Student: The target is a homolog of the bacterial transcriptional repressor SmtB, and the binder is an antibody Fv against a mostly helical site on it.

Target: MGDTKESLIKLAELFKILGDPTRLTIVELLLDNEMCVNHIAETMGMGQSAISHQLRVLRQARLVTYRKEGKTVYYSLDDDHVEGLVRMGMEHVAHQ

Starting binder: VH: QITLKESGPTLVKPTQTLTLTCSFSGFSSSFIGYGVGWIRQPPGKALEWLALIDFLDNKYHTTSLKTRLTISKDTSKNQVVLTMTNMDPVDTATYYCARVRVLWMLEIPFIDIWGQGTTVTVSS VL: ELVLTQPPSVSAAPGQKVTISCSGSSSDVANNLFSWYQQLPGTAPKLLIYDNKYRPSGIPDRFSGSKSGTSATLGITGLQTGDEADYYCGTWDKSRRVWVFGGGTELTVL

Predicted starting complex, target first:
């Protein structure tokens, strides 16, 4: 039961992180996509440092990952489970 | 592989109603994160956007043709249907359907993948 | 209503560089995201550039996009005869909730 309670706390924290409008928008942009910080910032009309901060929060929560190509860092959703969670939420809202 | 294919009549008479069907594959029938748009191109002329339907069933139409256009979707069949009333010879064009990526949090769509097009002639 | 103006035609020799402009009729487009489409003769259009300057997978880096104020620009370097096509810009007019295309530019490679 201790491991189950710890897992429920982690799950609650995950939803709390996703419940932010800015972070949810970043996650939407990364559905079926890879984007660098500059690309995300330009699309959202926000500063690169603000987007970098949000991506760090998302990365620490294992919601996004990255790869390097030369000097550019490309972000994407961390795995298929993260993508599935977001798409299921969008599908639920669309049925309303 | 994502594909879109237009189907419908290639010849219609003036005043008739044109019905075009876009059949698509390779992405979800519910369009989660997507939509389908219609664009036409008269012979030798520029592209003209007509209409768009997104995964939330929001519908948008070009202002000049709004009263003549109806767009709907049937997600069970992977189809989007465009209806255009009161056809005239000036409506002779190639009609394209296209996939649209819908950034719903930002409310910004853009056209990303095109069908091959179908040519419709309006003549007596 | 938003109008996107493109030059009707441009030309350059193989290996050269060309730019194609797309000018918006309203200051409202300063924050818009522009797309560019290539239409080879007798074919459907294909996406070259989205979000002002980003290439989808499979588009060579000789194609570039940029935006300054209310104008978007498509750049093509190392011109090839296979680049002869019509080029269209497009953007979403959020206030009117309509998509707008430019009038198109015919590129000739001489």
């Amino acid at each position: 039961m201790g491991d189950t309670k710890e897992s429920l706390i982690k799950l609650a924290e995950l939803f709390k992180i996703l419940g932010d409008p800015t972070r949810l928008t970043i996650v939407e942009l990364l559905l079926d996509n890879e984007m660098c910080v500059n690309h995300i910032a330009e699309t959202m009309g926000m500063g690169q440092s603000a987007i970098s901060h949000q991506l760090r929060v998302l990365r620490q929560a294992r919601l996004v990952t990255y790869r390097k190509e030369g000097k550019t860092v490309y972000y994407s959703l961390d795995d298929d489970h993260v993508e599935g969670l977001v798409r299921m939420g969008m599908e639920h809202v669309a049925h309303q | 592989q994502i594909t879109l294919k237009e189907s419908g009549p290639t010849l219609v008479k003036p005043t008739q109603t044109l019905t075009l069907t876009c059949s698509f594959s390779g992405f979800s029938s519910s369009f989660i994160g997507y939509g389908v748009g219609w664009i036409r191109q008269p012979p030798g002329k520029a592209l003209e956007w007509l209409a768009l339907i997104d995964f939330l069933d929001n519908k948008y139409h070009t202002t000049s043709l709004k009263t003549r256009l109806t767009i709907s979707k049937d997600t069970s069949k992977n189809q989007v249907v465009l209806t255009m009333t009161n056809m005239d010879p000036v409506d002779t064009a190639t009609y394209y359907c296209a996939r649209v990526r819908v950034l719903w949090m930002l409310e910004i769509p853009f056209i990303d993948i095109w069908g091959q097009g179908t040519t419709v002639t309006v003549s007596s | 209503e938003l109008v996107l103006t493109q030059p009707p035609s441009v030309s350059a020799a193989p290996g050269q560089k060309v730019t194609i402009s797309c000018s918006g009729s309203s200051s409202d487009v300063a924050n818009n995201l522009f797309s560019w489409y290539q239409q080879l003769p007798g074919t459907a259009p294909k996406l070259l550039i989205y979000d002002n300057k980003y290439r989808p997978s499979g588009i060579p880096d000789r194609f570039s996009g940029s935006k300054s104020g209310t104008s978007a620009t498509l750049g093509i370097t190392g011109l090839q005869t296979g680049d002869e096509a019509d080029y269209y810009c497009g953007t979403w007019d959020k206030s009117r909730r309509v998509w707008v295309f430019g009038g198109g530019t015919e590129l000739t490679v001489l």

How do they fit together?

Tutor: Numbering sequentially along each chain, the heavy chain covers target T25 to D32 and R87 to A94, and reaches T43. The light chain meets target N38, H39, E42 and T43. All structures and outcomes here are computed predictions, not assay results. Each variant is compared with the parent, the best design so far.

Student: Should I prioritize light-chain L33S with D51N when choosing binders to make?

Tutor: L33 rests against target T43, while D51 hydrogen-bonds to target H39 and T43. No, deprioritize it; predicted binding falls. The variant has no reliable modelled placement, so contacts can't tell us which swap hurts.

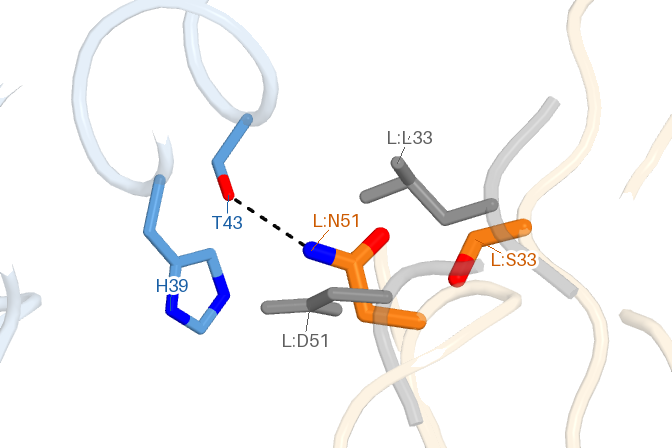
Light-chain L33S and D51N by target H39 and T43, with old side chains gray, new ones orange and target residues blue. In every panel, a dashed line is a polar contact in that particular model; the text goes by what most predictions agree on, which may be fewer bonds.

Student: Does heavy-chain L103I bind more tightly than the parent?

Tutor: L103, in CDR-H3, touches target L29. Yes, it is predicted to bind more tightly, and becomes the parent. Isoleucine touches both E28 and L29, although heavy-chain M105 stops packing against E28. Branching nearer the backbone probably fits this helix surface better.

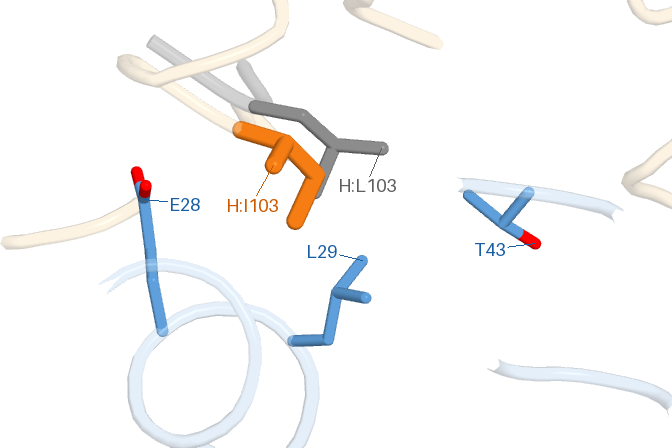
Heavy-chain L103I with target E28, L29 and T43.

Student: If we swap in heavy-chain L106I, does the binder hold on any differently?

Tutor: L106 lies against target T25 and T43. Yes, it loses hold in the prediction. Isoleucine only grazes T25, L29 and T43, suggesting that this position needs leucine's bulk farther from the backbone.

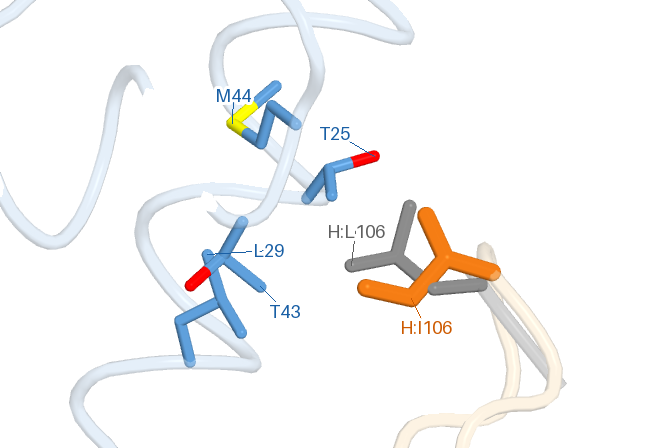
Heavy-chain L106I among target T25, L29, T43 and M44.

Student: Is heavy-chain P109I worth prioritizing?

Tutor: This CDR-H3 proline has no lasting target contact. There's no particular reason to; predicted binding is about unchanged. Isoleucine doesn't engage the target either, and light-chain Y54 loses a hydrogen bond to target N38 without evident cost. The parent stays.

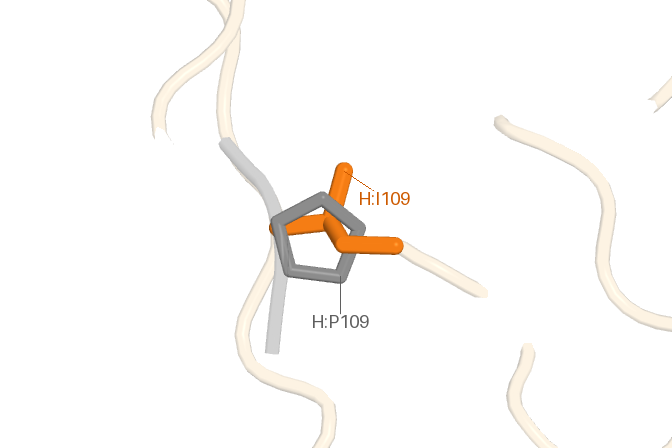
Heavy-chain P109I, with no target residue near enough to draw.

Student: Does heavy-chain I32S bind more tightly?

Tutor: I32, in CDR-H1, packs against target R87, M90 and E91, and its backbone bonds to R87. No, modelled binding is essentially unchanged. Serine keeps all but the E91 contact, which heavy-chain S30 picks up, perhaps compensating.

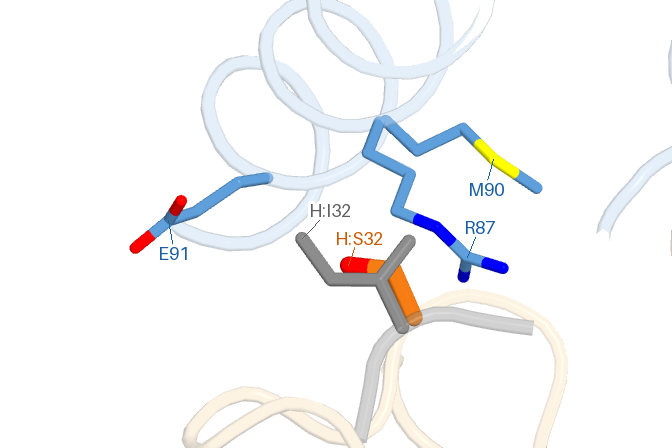
Heavy-chain I32S beside target R87, M90 and E91.

Student: Would heavy-chain R101W change the hold?

Tutor: R101, in CDR-H3, hydrogen-bonds to the backbone of target E28 and L31. Yes, the predicted hold is far weaker, and no trustworthy bound arrangement emerges. Arginine's slender, flexible chain can deliver hydrogen bonds to carbonyls near a helix end, which a bulky, rigid ring probably cannot match.

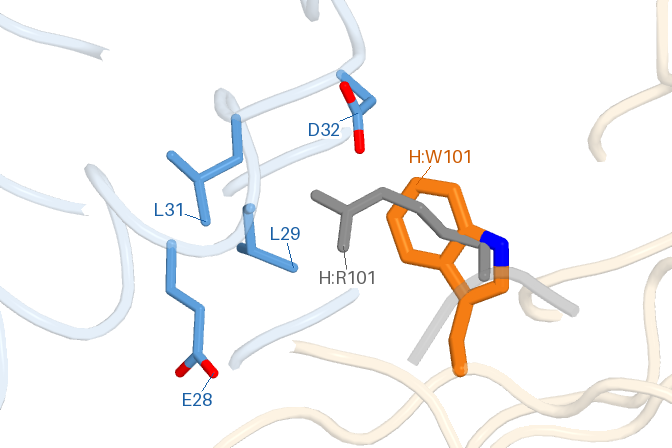
Heavy-chain R101W near target E28, L29, L31 and D32.

Student: Should I prioritize heavy-chain W104L together with P109I?

Tutor: W104 leans on target M90 and bonds through its backbone to target E28; P109 has no steady partner. Yes, prioritize it; predicted binding rises, and both swaps enter the parent. L104 keeps the backbone bond but gives up M90, while heavy-chain L106 gains target L29. Since P109I alone is neutral, W104L is the likely cause, perhaps because a smaller side chain lets the loop settle.

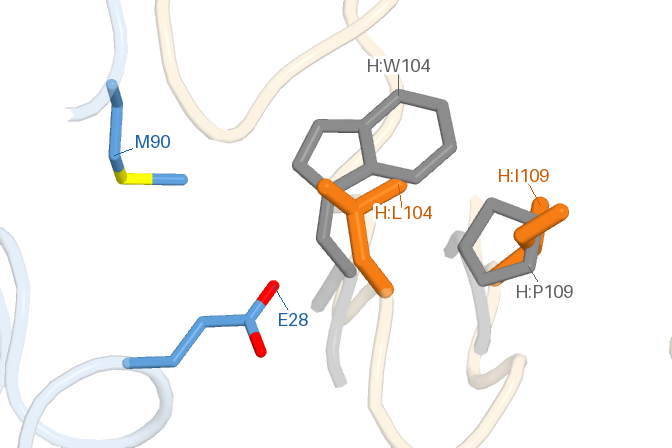
Heavy-chain W104L and P109I with target E28 and M90.

Student: Does heavy-chain F110R plus light-chain D51E bind more tightly than that parent?

Tutor: F110 makes no stable target contact, and D51 now bonds only to target H39. Yes, it is predicted to bind far more tightly, and both swaps carry forward. E51 bonds to target H39 and T43 and packs against T43, plausibly through glutamate's extra reach. R110 has no steady partner, but could act indirectly, so I can't divide the credit.

Elsewhere, heavy-chain L56 and L104 and light-chain L33 gain packing, while heavy-chain R101 loses its bond to target L31 and heavy-chain M105 lets go of target T25 and E28.

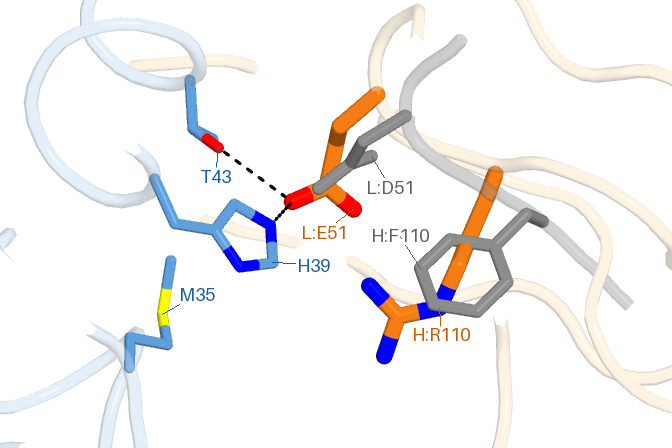
Light-chain D51E and heavy-chain F110R with target M35, H39 and T43.

Student: With light-chain E51N and Y54R, does it hold on differently?

Tutor: In CDR-L2, E51 bridges target H39 and T43; Y54 bonds to the backbone of target N38 and H39 and lies against H39 and E42. Yes, it is expected to lose hold. N51 keeps both hydrogen bonds but not the T43 packing. R54 bonds to N38, touches H39 and forms a salt bridge with E42, as does light-chain K53, while light-chain N52 leaves E42. The new charge pairs apparently don't repay the lost packing and backbone bonds, though either swap could be responsible.

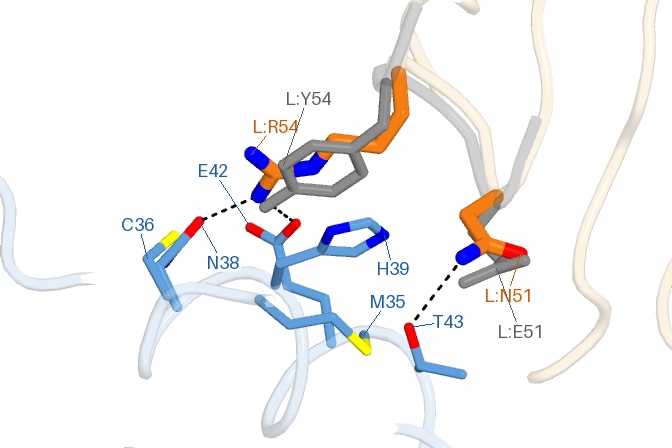
Light-chain E51N and Y54R facing target N38, H39, E42 and T43.

Student: Does heavy-chain I32T with light-chain L33P deserve priority?

Tutor: I32 touches target M90 and E91, and L33 touches target T43. Not particularly; computed binding is about the same. Threonine keeps both partners, while proline only brushes T43. Light-chain E51 loses its T43 bond and heavy-chain L106 gains target M44, so small changes may cancel.

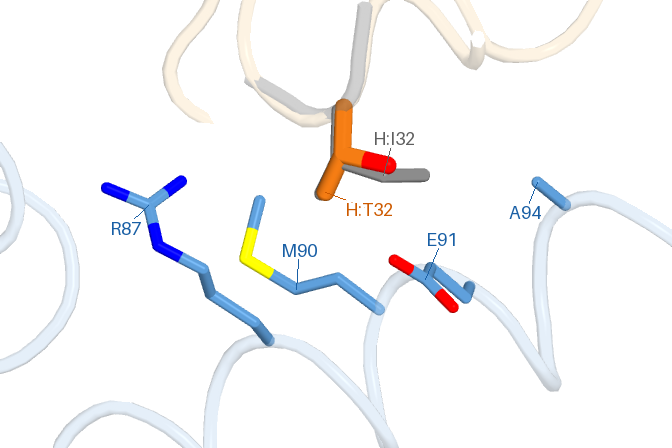
Heavy-chain I32T near target R87, M90, E91 and A94.

Student: Is binding tighter with heavy-chain I103H and light-chain E51S?

Tutor: I103 covers target E28 and L29, and E51 engages target H39 and T43. No, predicted binding is far weaker. Histidine keeps both partners and adds a bond to the backbone of target T25, serine bonds only to T43, and heavy-chain L106 shifts from T43 to L29. A polar ring may suit that greasy patch poorly, or losing the H39 bond may matter; this pair can't separate them.

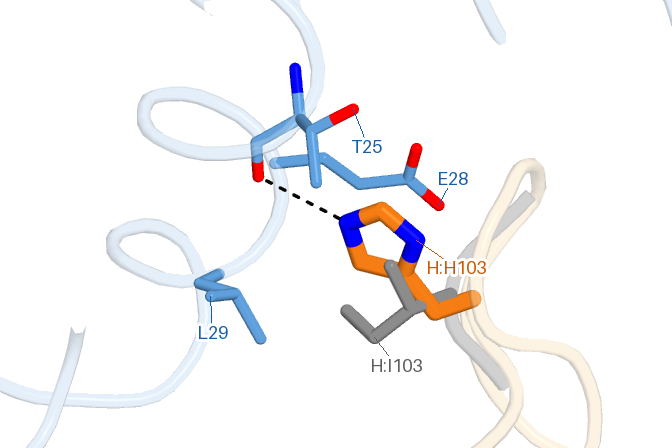
Heavy-chain I103H against target T25, E28 and L29.

Student: Do heavy-chain I32F and light-chain E51D alter the hold?

Tutor: I32 sits on target M90 and E91, and E51 spans target H39 and T43. Yes, the modelled hold weakens. Phenylalanine spreads over target L31, V86, R87 and M90, while aspartate retains only the H39 bond. I suspect the shorter acid, but can't rule out the ring.

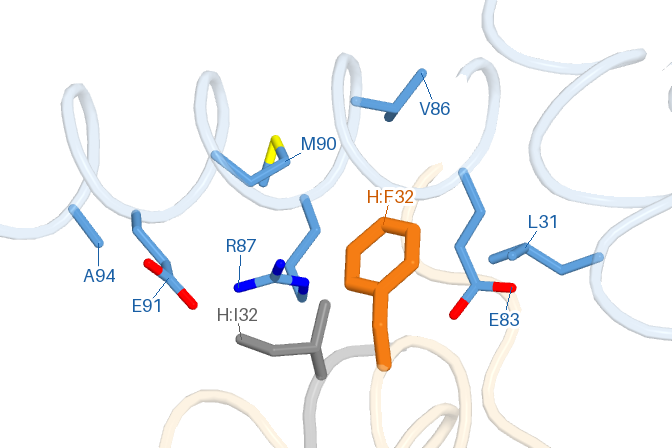
Heavy-chain I32F amid target L31, V86, R87, M90 and E91.

Student: Should I put heavy-chain I32S with L56S high on my list?

Tutor: I32 meets target M90 and E91; L56, in CDR-H2, meets target V93 and A94. No particular reason; predicted binding hardly moves. S32 keeps M90 and adds a backbone bond to target R87, and S56 keeps A94. Light-chain E51 again loses its T43 bond. Large hydrophobic side chains seem dispensable at both swapped positions.

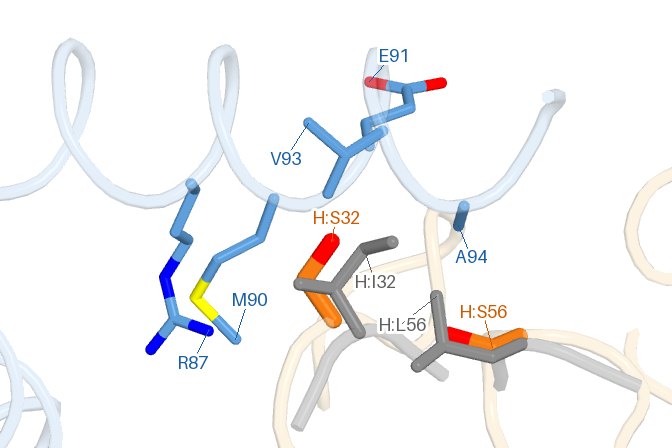
Heavy-chain I32S and L56S along target R87, M90, E91, V93 and A94.

Student: Does heavy-chain F55W with light-chain E51D bind more tightly?

Tutor: F55, in CDR-H2, contacts target M90, and E51 contacts target H39 and T43. No, binding is predicted to be weaker. Tryptophan adds target A94, but aspartate again misses T43. Two weaker variants sharing E51D point toward side-chain length, although neither isolates it.

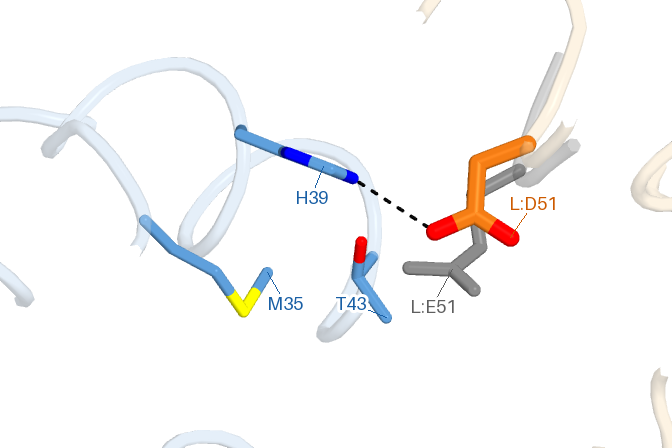
Light-chain E51D beside target M35, H39 and T43.

Student: If we swap in heavy-chain L106H, is the hold any different?

Tutor: L106 rests on target T43. Yes, it loses a great deal of predicted hold. Histidine finds no steady contact, heavy-chain M105 leaves target P21, and the light chain loses contacts at target N38 and E42. Leucine's nonpolar tip may help seat both chains.

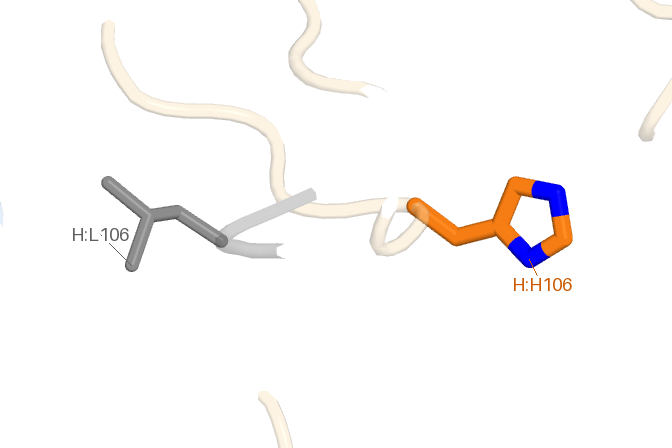
Heavy-chain L106H, with the old binder laid onto the new pose and no target residue close enough to draw.

Student: Should I prioritize heavy-chain L104W?

Tutor: L104 packs against target E28 and bonds to it through its backbone. No, deprioritize it; computed binding falls. Tryptophan keeps those contacts and adds target M90 and V93, so contacts alone don't explain the drop. This single swap does support leucine's advantage, possibly because the larger ring strains the loop.

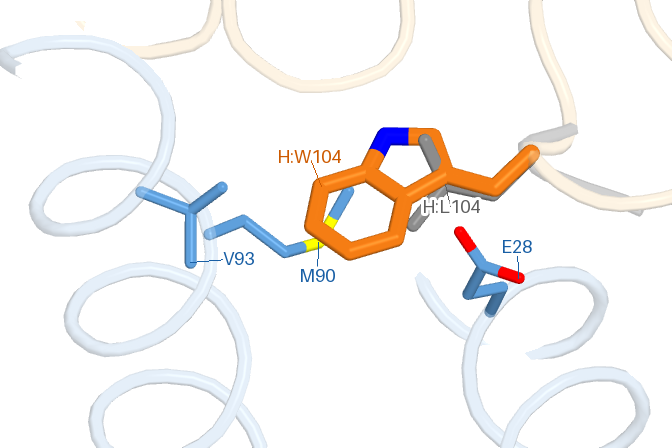
Heavy-chain L104W with target E28, M90 and V93.

Student: Does light-chain E51H with Y54Q bind more tightly?

Tutor: E51 bonds to target H39 and T43, and Y54 engages target N38, H39 and E42. No, predicted binding is essentially unchanged. Histidine keeps both bonds, while glutamine only touches H39. New salt bridges, from heavy-chain R110 to target D32 and light-chain K53 to target E42, may offset the losses.

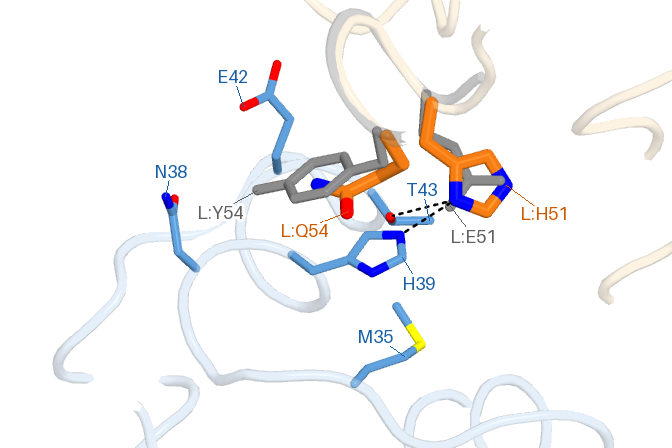
Light-chain E51H and Y54Q near target N38, H39, E42 and T43.

Student: Would heavy-chain R101L with light-chain Y54S hold on differently?

Tutor: R101 bonds to the target backbone at E28; Y54 does so at N38 and H39, and packs against H39 and E42. Yes, the expected hold is far weaker. Leucine makes no lasting contact, and serine offers just a bond to H39. Both swaps may contribute, but the drop echoes R101W, and leucine's side chain cannot donate a hydrogen bond.

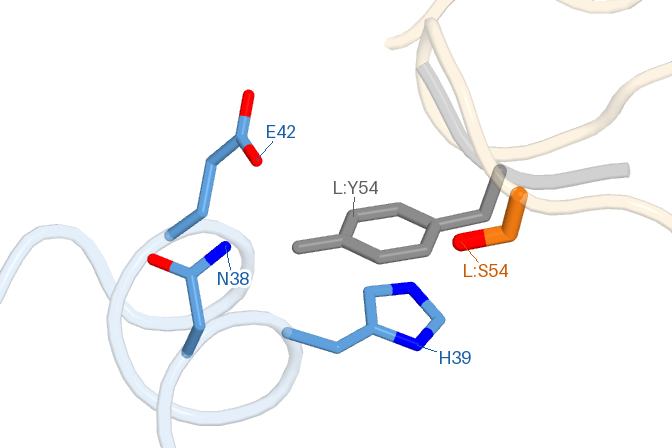
Light-chain Y54S by target N38, H39 and E42.

Student: Which design ranks best overall?

Tutor: The one carrying heavy-chain L103I, W104L, P109I and F110R with light-chain D51E. Its interface is confidently modelled, and its predicted binding is far better than the starting binder's.

Its sequence: VH: QITLKESGPTLVKPTQTLTLTCSFSGFSSSFIGYGVGWIRQPPGKALEWLALIDFLDNKYHTTSLKTRLTISKDTSKNQVVLTMTNMDPVDTATYYCARVRVILMLEIIRIDIWGQGTTVTVSS VL: ELVLTQPPSVSAAPGQKVTISCSGSSSDVANNLFSWYQQLPGTAPKLLIYENKYRPSGIPDRFSGSKSGTSATLGITGLQTGDEADYYCGTWDKSRRVWVFGGGTELTVL

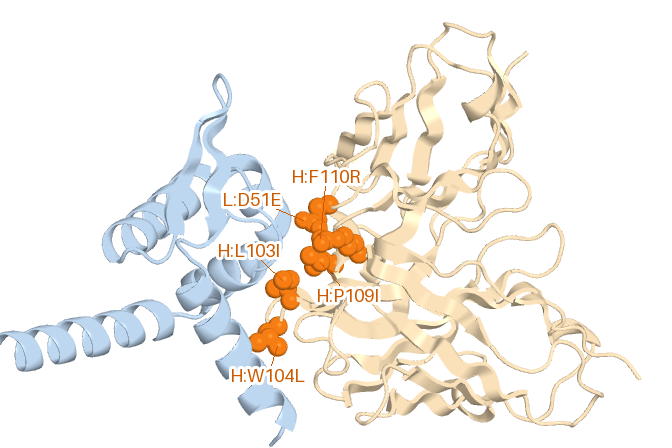
The whole final complex, target pale blue and binder pale orange, with side chains that differ from the start as orange spheres.

Student: So what does this target want from a binder?

Tutor: The predictions favor a closely fitted CDR-H3: heavy-chain R101 bonding to the target backbone at E28, and aliphatic side chains of particular shapes. These are heavy-chain I103 against target E28 and L29, L104 against E28, and L106 against T43.

On the light chain, they favor a polar residue at 51 long enough to span target H39 and T43. That means glutamate, with histidine tolerated in one pairing. Light-chain Y54 is a reasonable choice beside it, though all evidence at these two positions comes from paired swaps. Heavy-chain 32 and 56 accept small polar residues, and 109 takes proline or isoleucine.

On the heavy chain, the predictions argue against replacing R101, against tryptophan at 104, and against isoleucine or histidine at 106. More tentatively, they disfavor histidine at heavy-chain 103 and short side chains at light-chain 51. Avoid adding large rings just to touch more of the helix around target M90, since every variant that does so is predicted to bind more weakly.